# A nanobody against FlhD, edit by edit

The starting design is a 113-residue nanobody that lies across a helical surface of the flagellar transcriptional regulator FlhD from Cupriavidus.

Target sequence: MTKPGQREDRMEHATPAGTAAEETASDLVGESLREITDLNLSYLLLVQRLMRENEPEALFRLGIERKVGRVLAALTPQQMVALARSNLVLCRFRLEDSMLVAALTGAEPLHALQNMHAAIVMAAQRG

Starting binder: DVQLVESGGGLVQPGGSLRLSCAASESLFSRISLAWYRQGPGEQRELVAVIVSSGLANYADSVKGRFTISRDNAKNMVYLLMSNLRPEDTAVYYCNRVGSTPWGQGTQVTVSS

Predicted structure:
């Protein structure tokens, strides 16, 4: 009997037809989902840092309710990763979609953005 | 996926320190989130620490205050500085992009008296 000096370093299973094209498309979809996860994690960790430093200011800048901010600040890393991998971008534009579209399709988008910032600040202060 | 190679493991006494390194080969390193995981004997792999592109980080409760994750985007490196090591920190440590499925070889950390 020959001595075994072997390693298990390969698979012998046949690859289905079209696998190369399917793997390429799957790779592109997979990368987009990982990019969304990266963005969500950055957002969630920023929420946690801002909430830890100054809660009233964090809530104002993030545009979220206190109960939401406190829940997000308390997430464990495992919970945060699970939430970030939801395949959806978690953060949203702060203004209503119709107002945002109207402002950004106007002649001076930079000026519109400054006006929207002022409107957000004024609305937050009036509460 | 980003190719990642872990190193820096070894044998250390309780109370000691080690710094694990994770080298990446991809130009996109500065834009991705990276994490250290560990798997002890007979245990499931657990997340230890996560760091995002800005350098913000979070930690599992079991290591908070003792471990520090950091990144050097210029060198495409992620580090895990482990302090005040305990026997229960004995594990194979893996570095990976969050959400990626291929795992590297890992680096063994053994804490024994």
């Amino acid at each position: 009997m020959t001595k075994p000096g072997q390693r298990e370093d390969r698979m012998e299973h046949a690859t289905p037809a079209g696998t190369a094209a399917e793997e390429t498309a799957s790779d592109l979809v997979g990368e987009s989902l990982r990019e969304i996860t990266d963005l969500n994690l950055s957002y969630l960790l920023l929420v946690q840092r801002l909430m830890r430093e100054n809660e009233p200011e964090a809530l104002f800048r993030l545009g979220i309710e206190r109960k939401v901010g406190r829940v997000l600040a308390a997430l464990t890393p495992q919970q945060m990763v699970a939430l970030a991998r939801s395949n959806l971008v978690l953060c949203r534009f702060r203004l209503e979609d119709s107002m945002l579209v109207a402002a950004l399709t106007g002649a001076e988008p930079l000026h519109a953005l400054q006006n929207m910032h002022a409107a957000i600040v004024m609305a937050a202060q009036r509460g | 996926d980003v190719q990642l190679v872990e190193s820096g493991g070894g044998l250390v006494q309780p109370g000691g320190s080690l710094r694990l390194s994770c080298a990446a080969s991809e130009s996109l390193f500065s834009r991705i989130s990276l994490a250290w995981y560990r798997q002890g004997p007979g245990e499931q792999r657990e997340l230890v620490a996560v760091i995002v592109s800005s350098g913000l980080a979070n930690y599992a409760d079991s290591v908070k205050g003792r471990f520090t994750i950091s990144r050097d985007n210029a060198k495409n490196m992620v580090y895990l500085l482990m302090s005040n090591l305990r026997p229960e920190d004995t594990a194979v440590y893996y570095c990976n992009r969050v959400g990626s499925t291929p795992w590297g070889q890992g680096t063994q950390v053994t804490v024994s008296s």

All structures and binding changes here are computed predictions, not experimental observations. Numbering is sequential along each chain and follows no antibody scheme.

On the charged side of the site, binder Ser33 hydrogen-bonds to target Asp38, binder Arg97 forms salt bridges with target Glu31 and Asp38, and binder Asp1 pairs with target Arg34. On the hydrophobic side, binder Val52, Leu56 and Val98 together cover target Leu41, Leu45, Leu46 and Val81. Each mutant is compared with the parent sequence, the best design so far, and its edits are kept only where stated.

## The loops facing target Asp38 and Leu45

Problem: What does S33N+L56M do in CDR1 and CDR2?

Solution: It is expected to hurt. Binder Asn33 trades serine's two hydrogen bonds to target Asp38 for one to that residue's backbone, while binder Met56 keeps leucine's partners. The altered bonding is the likelier cause, though neither edit is isolated.

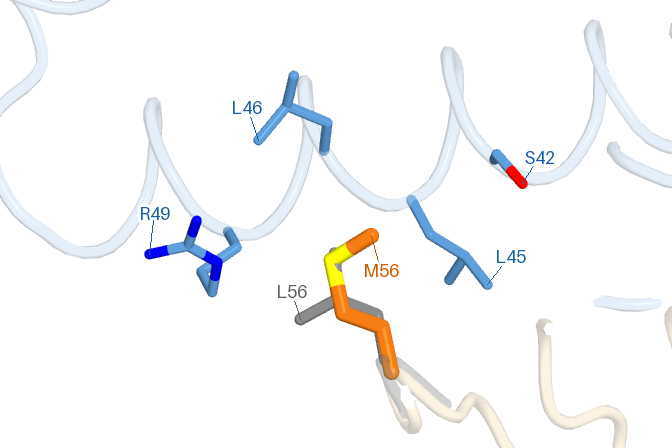
L56M beside target Ser42, Leu45, Leu46 and Arg49, with the old side chain gray, the new one orange and target residues blue. In every panel, a dashed line is a polar contact in that particular model; the text counts only contacts that most of the models share.

Problem: How does CDR2 respond to three aromatics, V52F+L56W+A57F?

Solution: The modelled interface deteriorates sharply, and the binder cannot be placed reliably. Binder Val52 and Leu56 already rest against the target's leucines in the parent sequence, so larger rings may not fit.

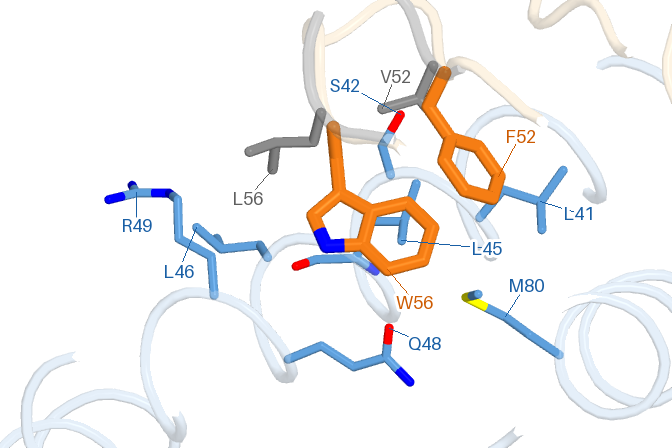
L56W and V52F laid onto the parent pose, near target Leu41, Leu45, Leu46 and Arg49.

Problem: What follows from V50I+A57Y+R97K, spanning CDR2 and CDR3?

Solution: The mutant is predicted to be neutral. Binder Lys97 lacks arginine's two salt bridges and remains near the like-charged target Arg34. Binder Ile50 reaches target Leu45, which Tyr57 only grazes. The pose shifts and adds contacts with target Glu31 and Asp38, perhaps offsetting the loss.

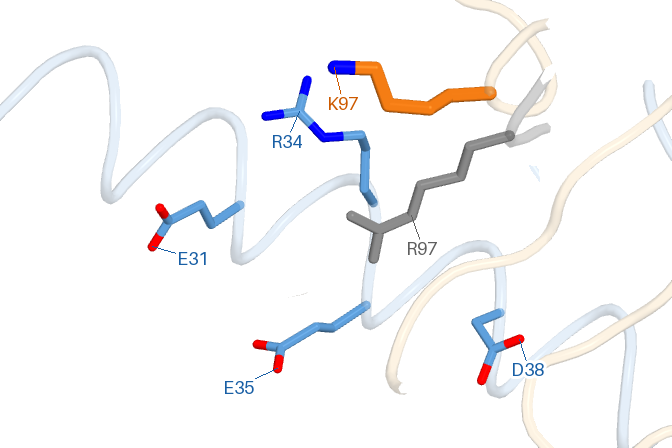
R97K among target Glu31, Arg34, Glu35 and Asp38.

Problem: How does L28M+S33L fare in CDR1?

Solution: It is predicted to be strongly deleterious, with no dependable pose. Binder Leu28 has no steady contact to lose, so suspicion falls on Leu33, which adds bulk and removes the hydroxyl that bonds to target Asp38.

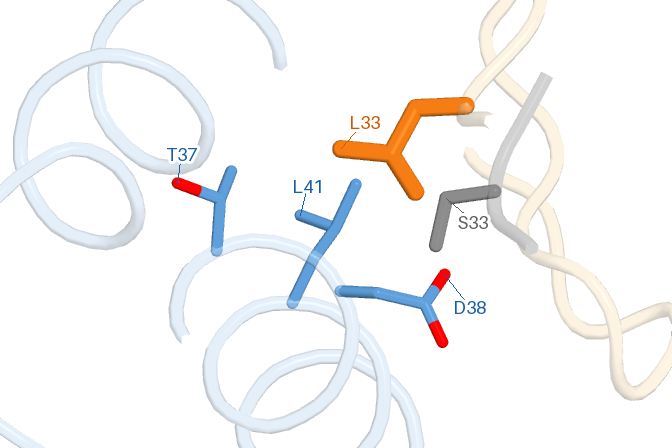
S33L beside target Thr37, Asp38 and Leu41.

Problem: What is the effect of V52W+L56I in CDR2?

Solution: The pair is expected to hurt badly, and the binder's position becomes uncertain. Tryptophan plausibly overfills valine's place against target Leu41, Ser42 and Leu45, although the branching of binder Ile56 could contribute.

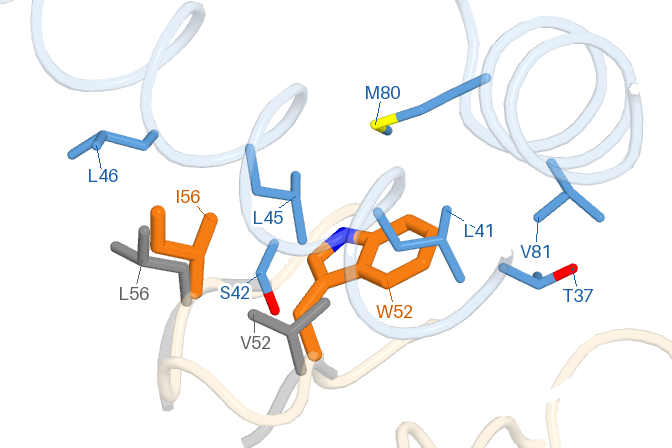
V52W and L56I laid onto the parent pose, near target Leu41, Ser42, Leu45 and Leu46.

## Around target Pro77 and Arg34

Problem: What happens with N58T+T101D, in CDR2 and CDR3?

Solution: The modelled interface improves, and this mutant becomes the parent sequence. Binder Thr58 gives up a hydrogen bond to target Gln48 but nestles against Leu45, Pro77 and Met80, a nonpolar patch that should suit its methyl group. Binder Asp101 makes no steady contact, yet its share cannot be separated.

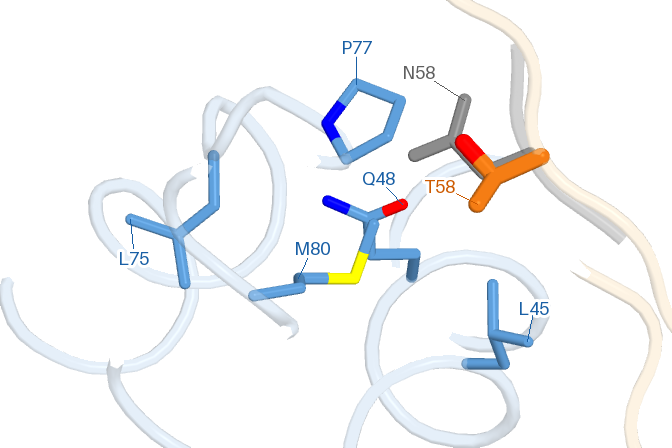
N58T near target Leu45, Gln48, Pro77 and Met80.

Problem: What does S100N alone do in CDR3?

Solution: The edit is predicted to be neutral. Serine and asparagine both merely brush target Arg34, so little is gained or lost.

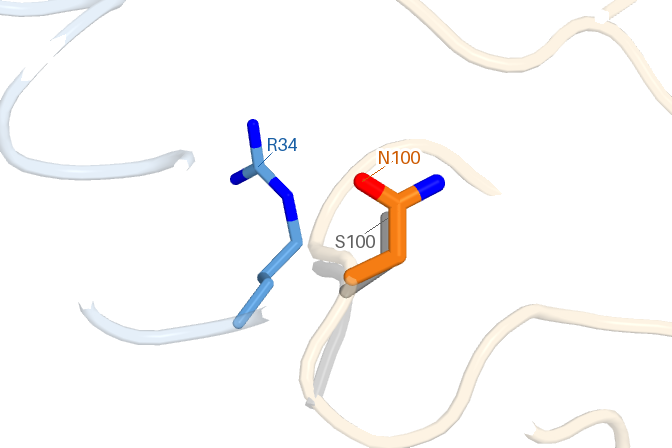
S100N beside target Arg34.

Problem: What comes of removing a CDR1 hydroxyl with S33A?

Solution: It is expected to help, and is carried forward. Binder Ala33 loses the side-chain hydrogen bond to target Asp38 but keeps the one from its backbone. The pose shifts: binder Leu28 meets target Glu31, binder Arg31 pairs with target Glu35, and binder Ile32 touches target Arg34. These gains apparently outweigh losing binder Arg97's salt bridges and Leu56's contact with target Leu45.

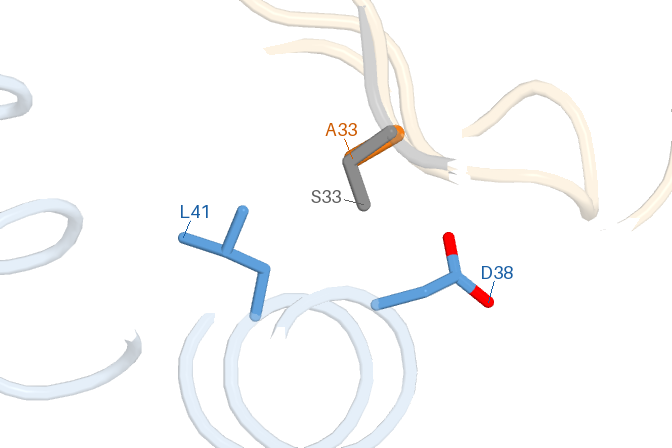
S33A near target Asp38 and Leu41, with the old binder laid onto the new pose.

Problem: What comes of adding a CDR2 hydroxyl with A57S?

Solution: The modelled interface is essentially unchanged. Either side chain only skims target Leu45, suggesting a peripheral position.

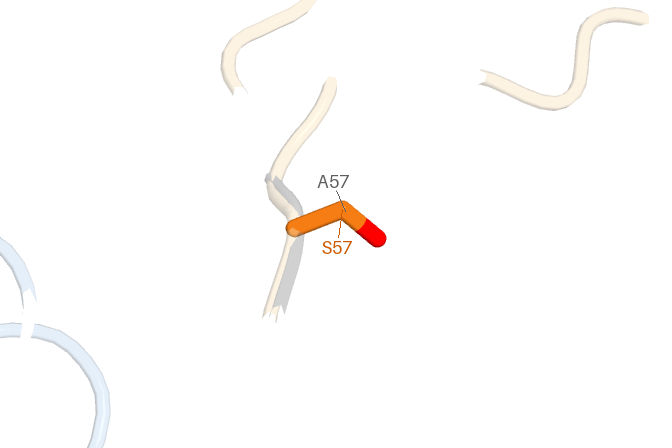
A57S, with no target residue close enough to draw.

Problem: With binder Ala33 in place, how does the reversion T58N+D101T fare?

Solution: It is predicted to be strongly deleterious. Binder Asn58 regains its hydrogen bond to target Gln48 but lacks threonine's contact with target Met80. The pose moves, restoring binder Leu56's contacts while Leu28, Ile32 and Ser53 lose theirs on the charged side. The Thr58 and Asp101 pair thus seems to support the binder's placement there.

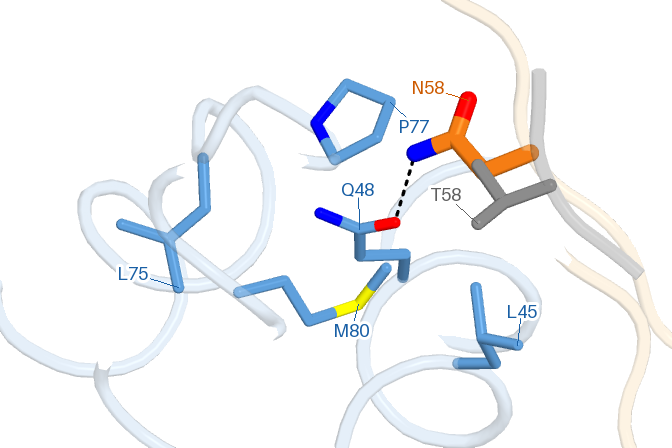
T58N near target Leu45, Gln48, Pro77 and Met80.

## The charged face and its neighbours

Problem: What does R31I do in CDR1?

Solution: The edit is expected to hurt. Binder Ile31 still touches target Glu35 but cannot form arginine's salt bridge, suggesting that charge matters here beyond simple contact.

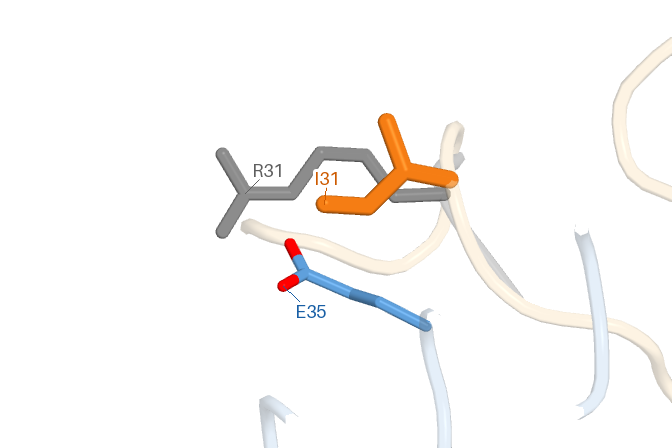
R31I beside target Glu35.

Problem: What results from A33S+R97N+S100N, across CDR1 and CDR3?

Solution: The combination is predicted to be beneficial and becomes the parent sequence. Binder Asn97 hydrogen-bonds to target Arg34, where arginine placed a like charge. Binder Ser33 regains its side-chain bond to target Asp38, and binder Asn100 leans on target Arg34 while keeping serine's bond to target Arg85. Binder Asp1 and Asp101 also engage target Arg34, and binder Arg31 adds a salt bridge to target Glu31, though binder Val98 leaves target Val81. Relief of repulsion is a plausible reason, but no single edit can be credited.

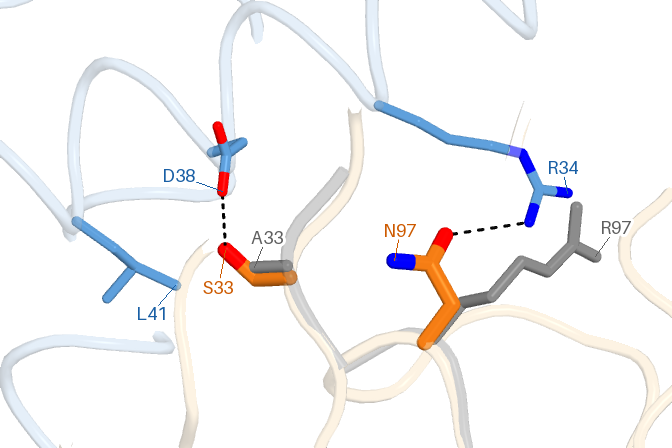
A33S and R97N near target Arg34, Asp38 and Leu41.

Problem: How does Y59K fare in CDR2?

Solution: It is predicted to be neutral. Neither side chain does more than graze target Pro77, and a renewed contact between binder Leu56 and target Leu45 brings no evident benefit.

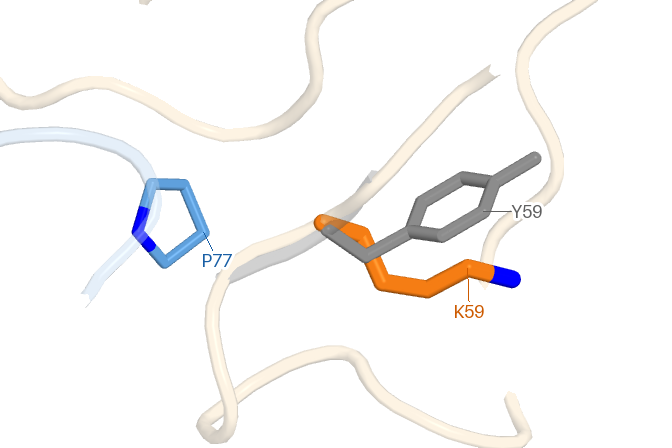
Y59K beside target Pro77.

## The surface around target Asp38 and Leu41

Problem: What is the effect of S33W in CDR1?

Solution: The modelled interface deteriorates severely, leaving no trustworthy pose. Tryptophan removes the hydroxyl bonded to target Asp38 and probably cannot fit where the binder's backbone approaches so closely.

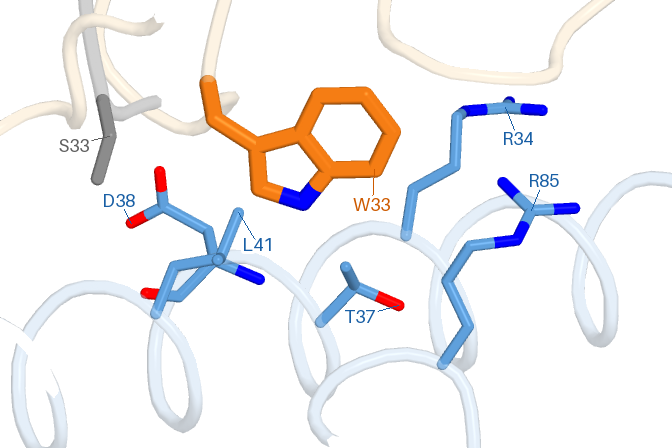
S33W among target Arg34, Thr37, Asp38, Leu41 and Arg85.

Problem: What follows from R31N+V52Y+G99Q, one edit in each CDR?

Solution: It is expected to hurt greatly, and no reliable arrangement emerges. The binder loses the charge that pairs with target Glu31 and Glu35, gains a ring beside target Leu41, and gives up a flexible glycine near target Arg85. Any of these could contribute.

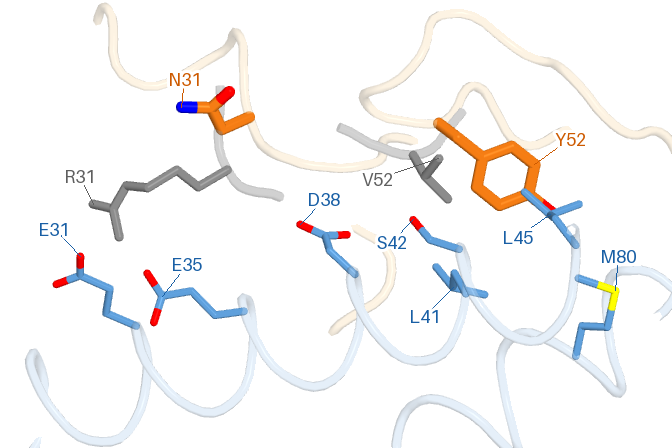
V52Y and R31N near target Glu31, Glu35, Leu41 and Leu45.

Problem: What does S53R+N97L do in CDR2 and CDR3?

Solution: The pair is predicted to be deleterious. Binder Arg53 keeps its backbone bond to target Asp38 but loses serine's side-chain bond without forming a salt bridge. Binder Leu97 touches target Arg34 but cannot hydrogen-bond through its side chain. Binder Arg31, Asn100 and Asp101 each lose a polar contact too, which Val98's return to target Val81 apparently cannot repay.

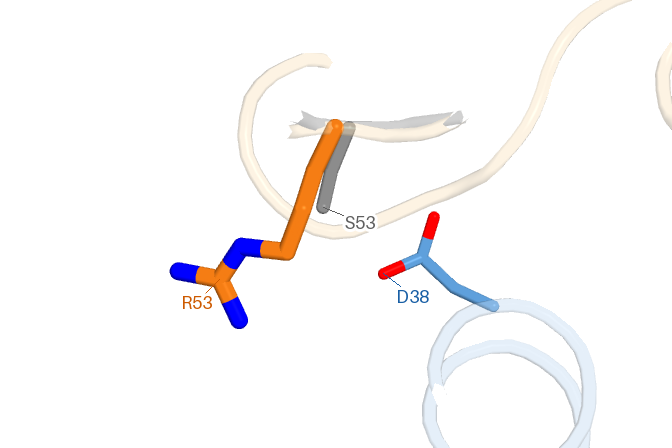
S53R beside target Asp38.

Problem: How does R31S+S33R+V52K, redistributing charge in CDR1 and CDR2, fare?

Solution: The modelled interface deteriorates drastically, with no credible placement. Likely reasons are the removal of binder Arg31's salt bridges, crowding at target Asp38, and a charged lysine facing target Leu41, but their shares are unknown.

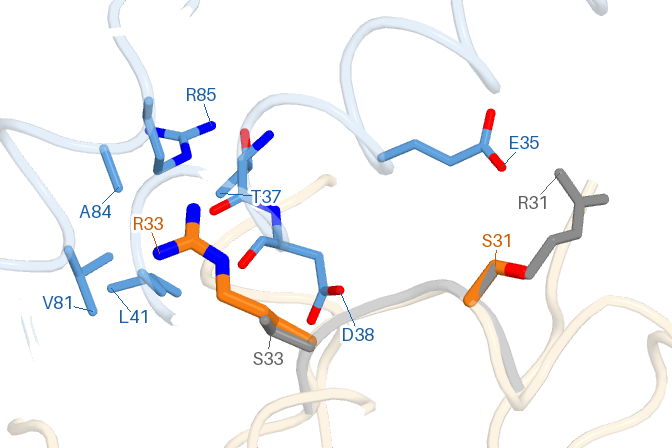
S33R and R31S laid onto the parent pose, near target Glu35, Thr37, Asp38 and Leu41.

## The whole interface

The best design carries N58T+R97N+S100N+T101D and is predicted to bind far better than the start, in a confidently modelled pose.

Final binder: DVQLVESGGGLVQPGGSLRLSCAASESLFSRISLAWYRQGPGEQRELVAVIVSSGLATYADSVKGRFTISRDNAKNMVYLLMSNLRPEDTAVYYCNNVGNDPWGQGTQVTVSS

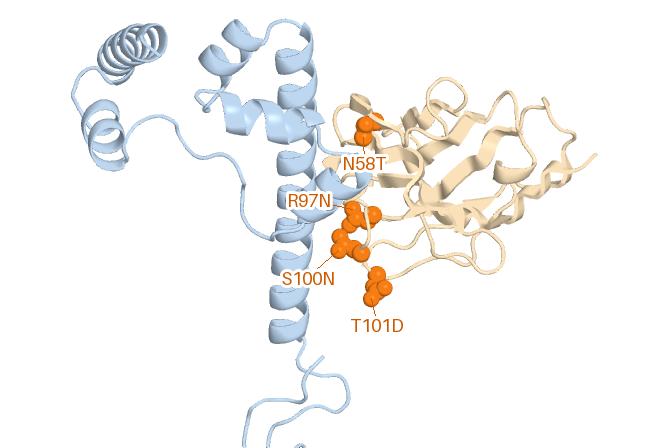
The final complex, with the target pale blue, the binder pale orange and side chains that differ from the start as orange spheres.

On the charged face, the predictions favor a positive binder Arg31 against target Glu31 and Glu35, and small residues around target Asp38: serine or alanine at binder position 33, and serine at 53. Target Arg34 is best served, in the combinations tried, by neutral, polar binder Asn97 and Asn100, supported by Asp1 and the backbone of Asp101.

On the hydrophobic face, they favor compact side chains: binder Val52 and Val98 against target Leu41, and binder Thr58, tested only together with Asp101, against target Leu45, Pro77 and Met80. Binder Leu47, in the framework, also covers target Pro77, while binder positions 57 and 59 tolerate some change.

The predictions argue against bulk at binder position 33 and against removing the charge at 31. Large residues at 52, and exchanging the hydrogen bonds at 53 and 97 for mere contact, also look best avoided, though that evidence comes only from combined edits.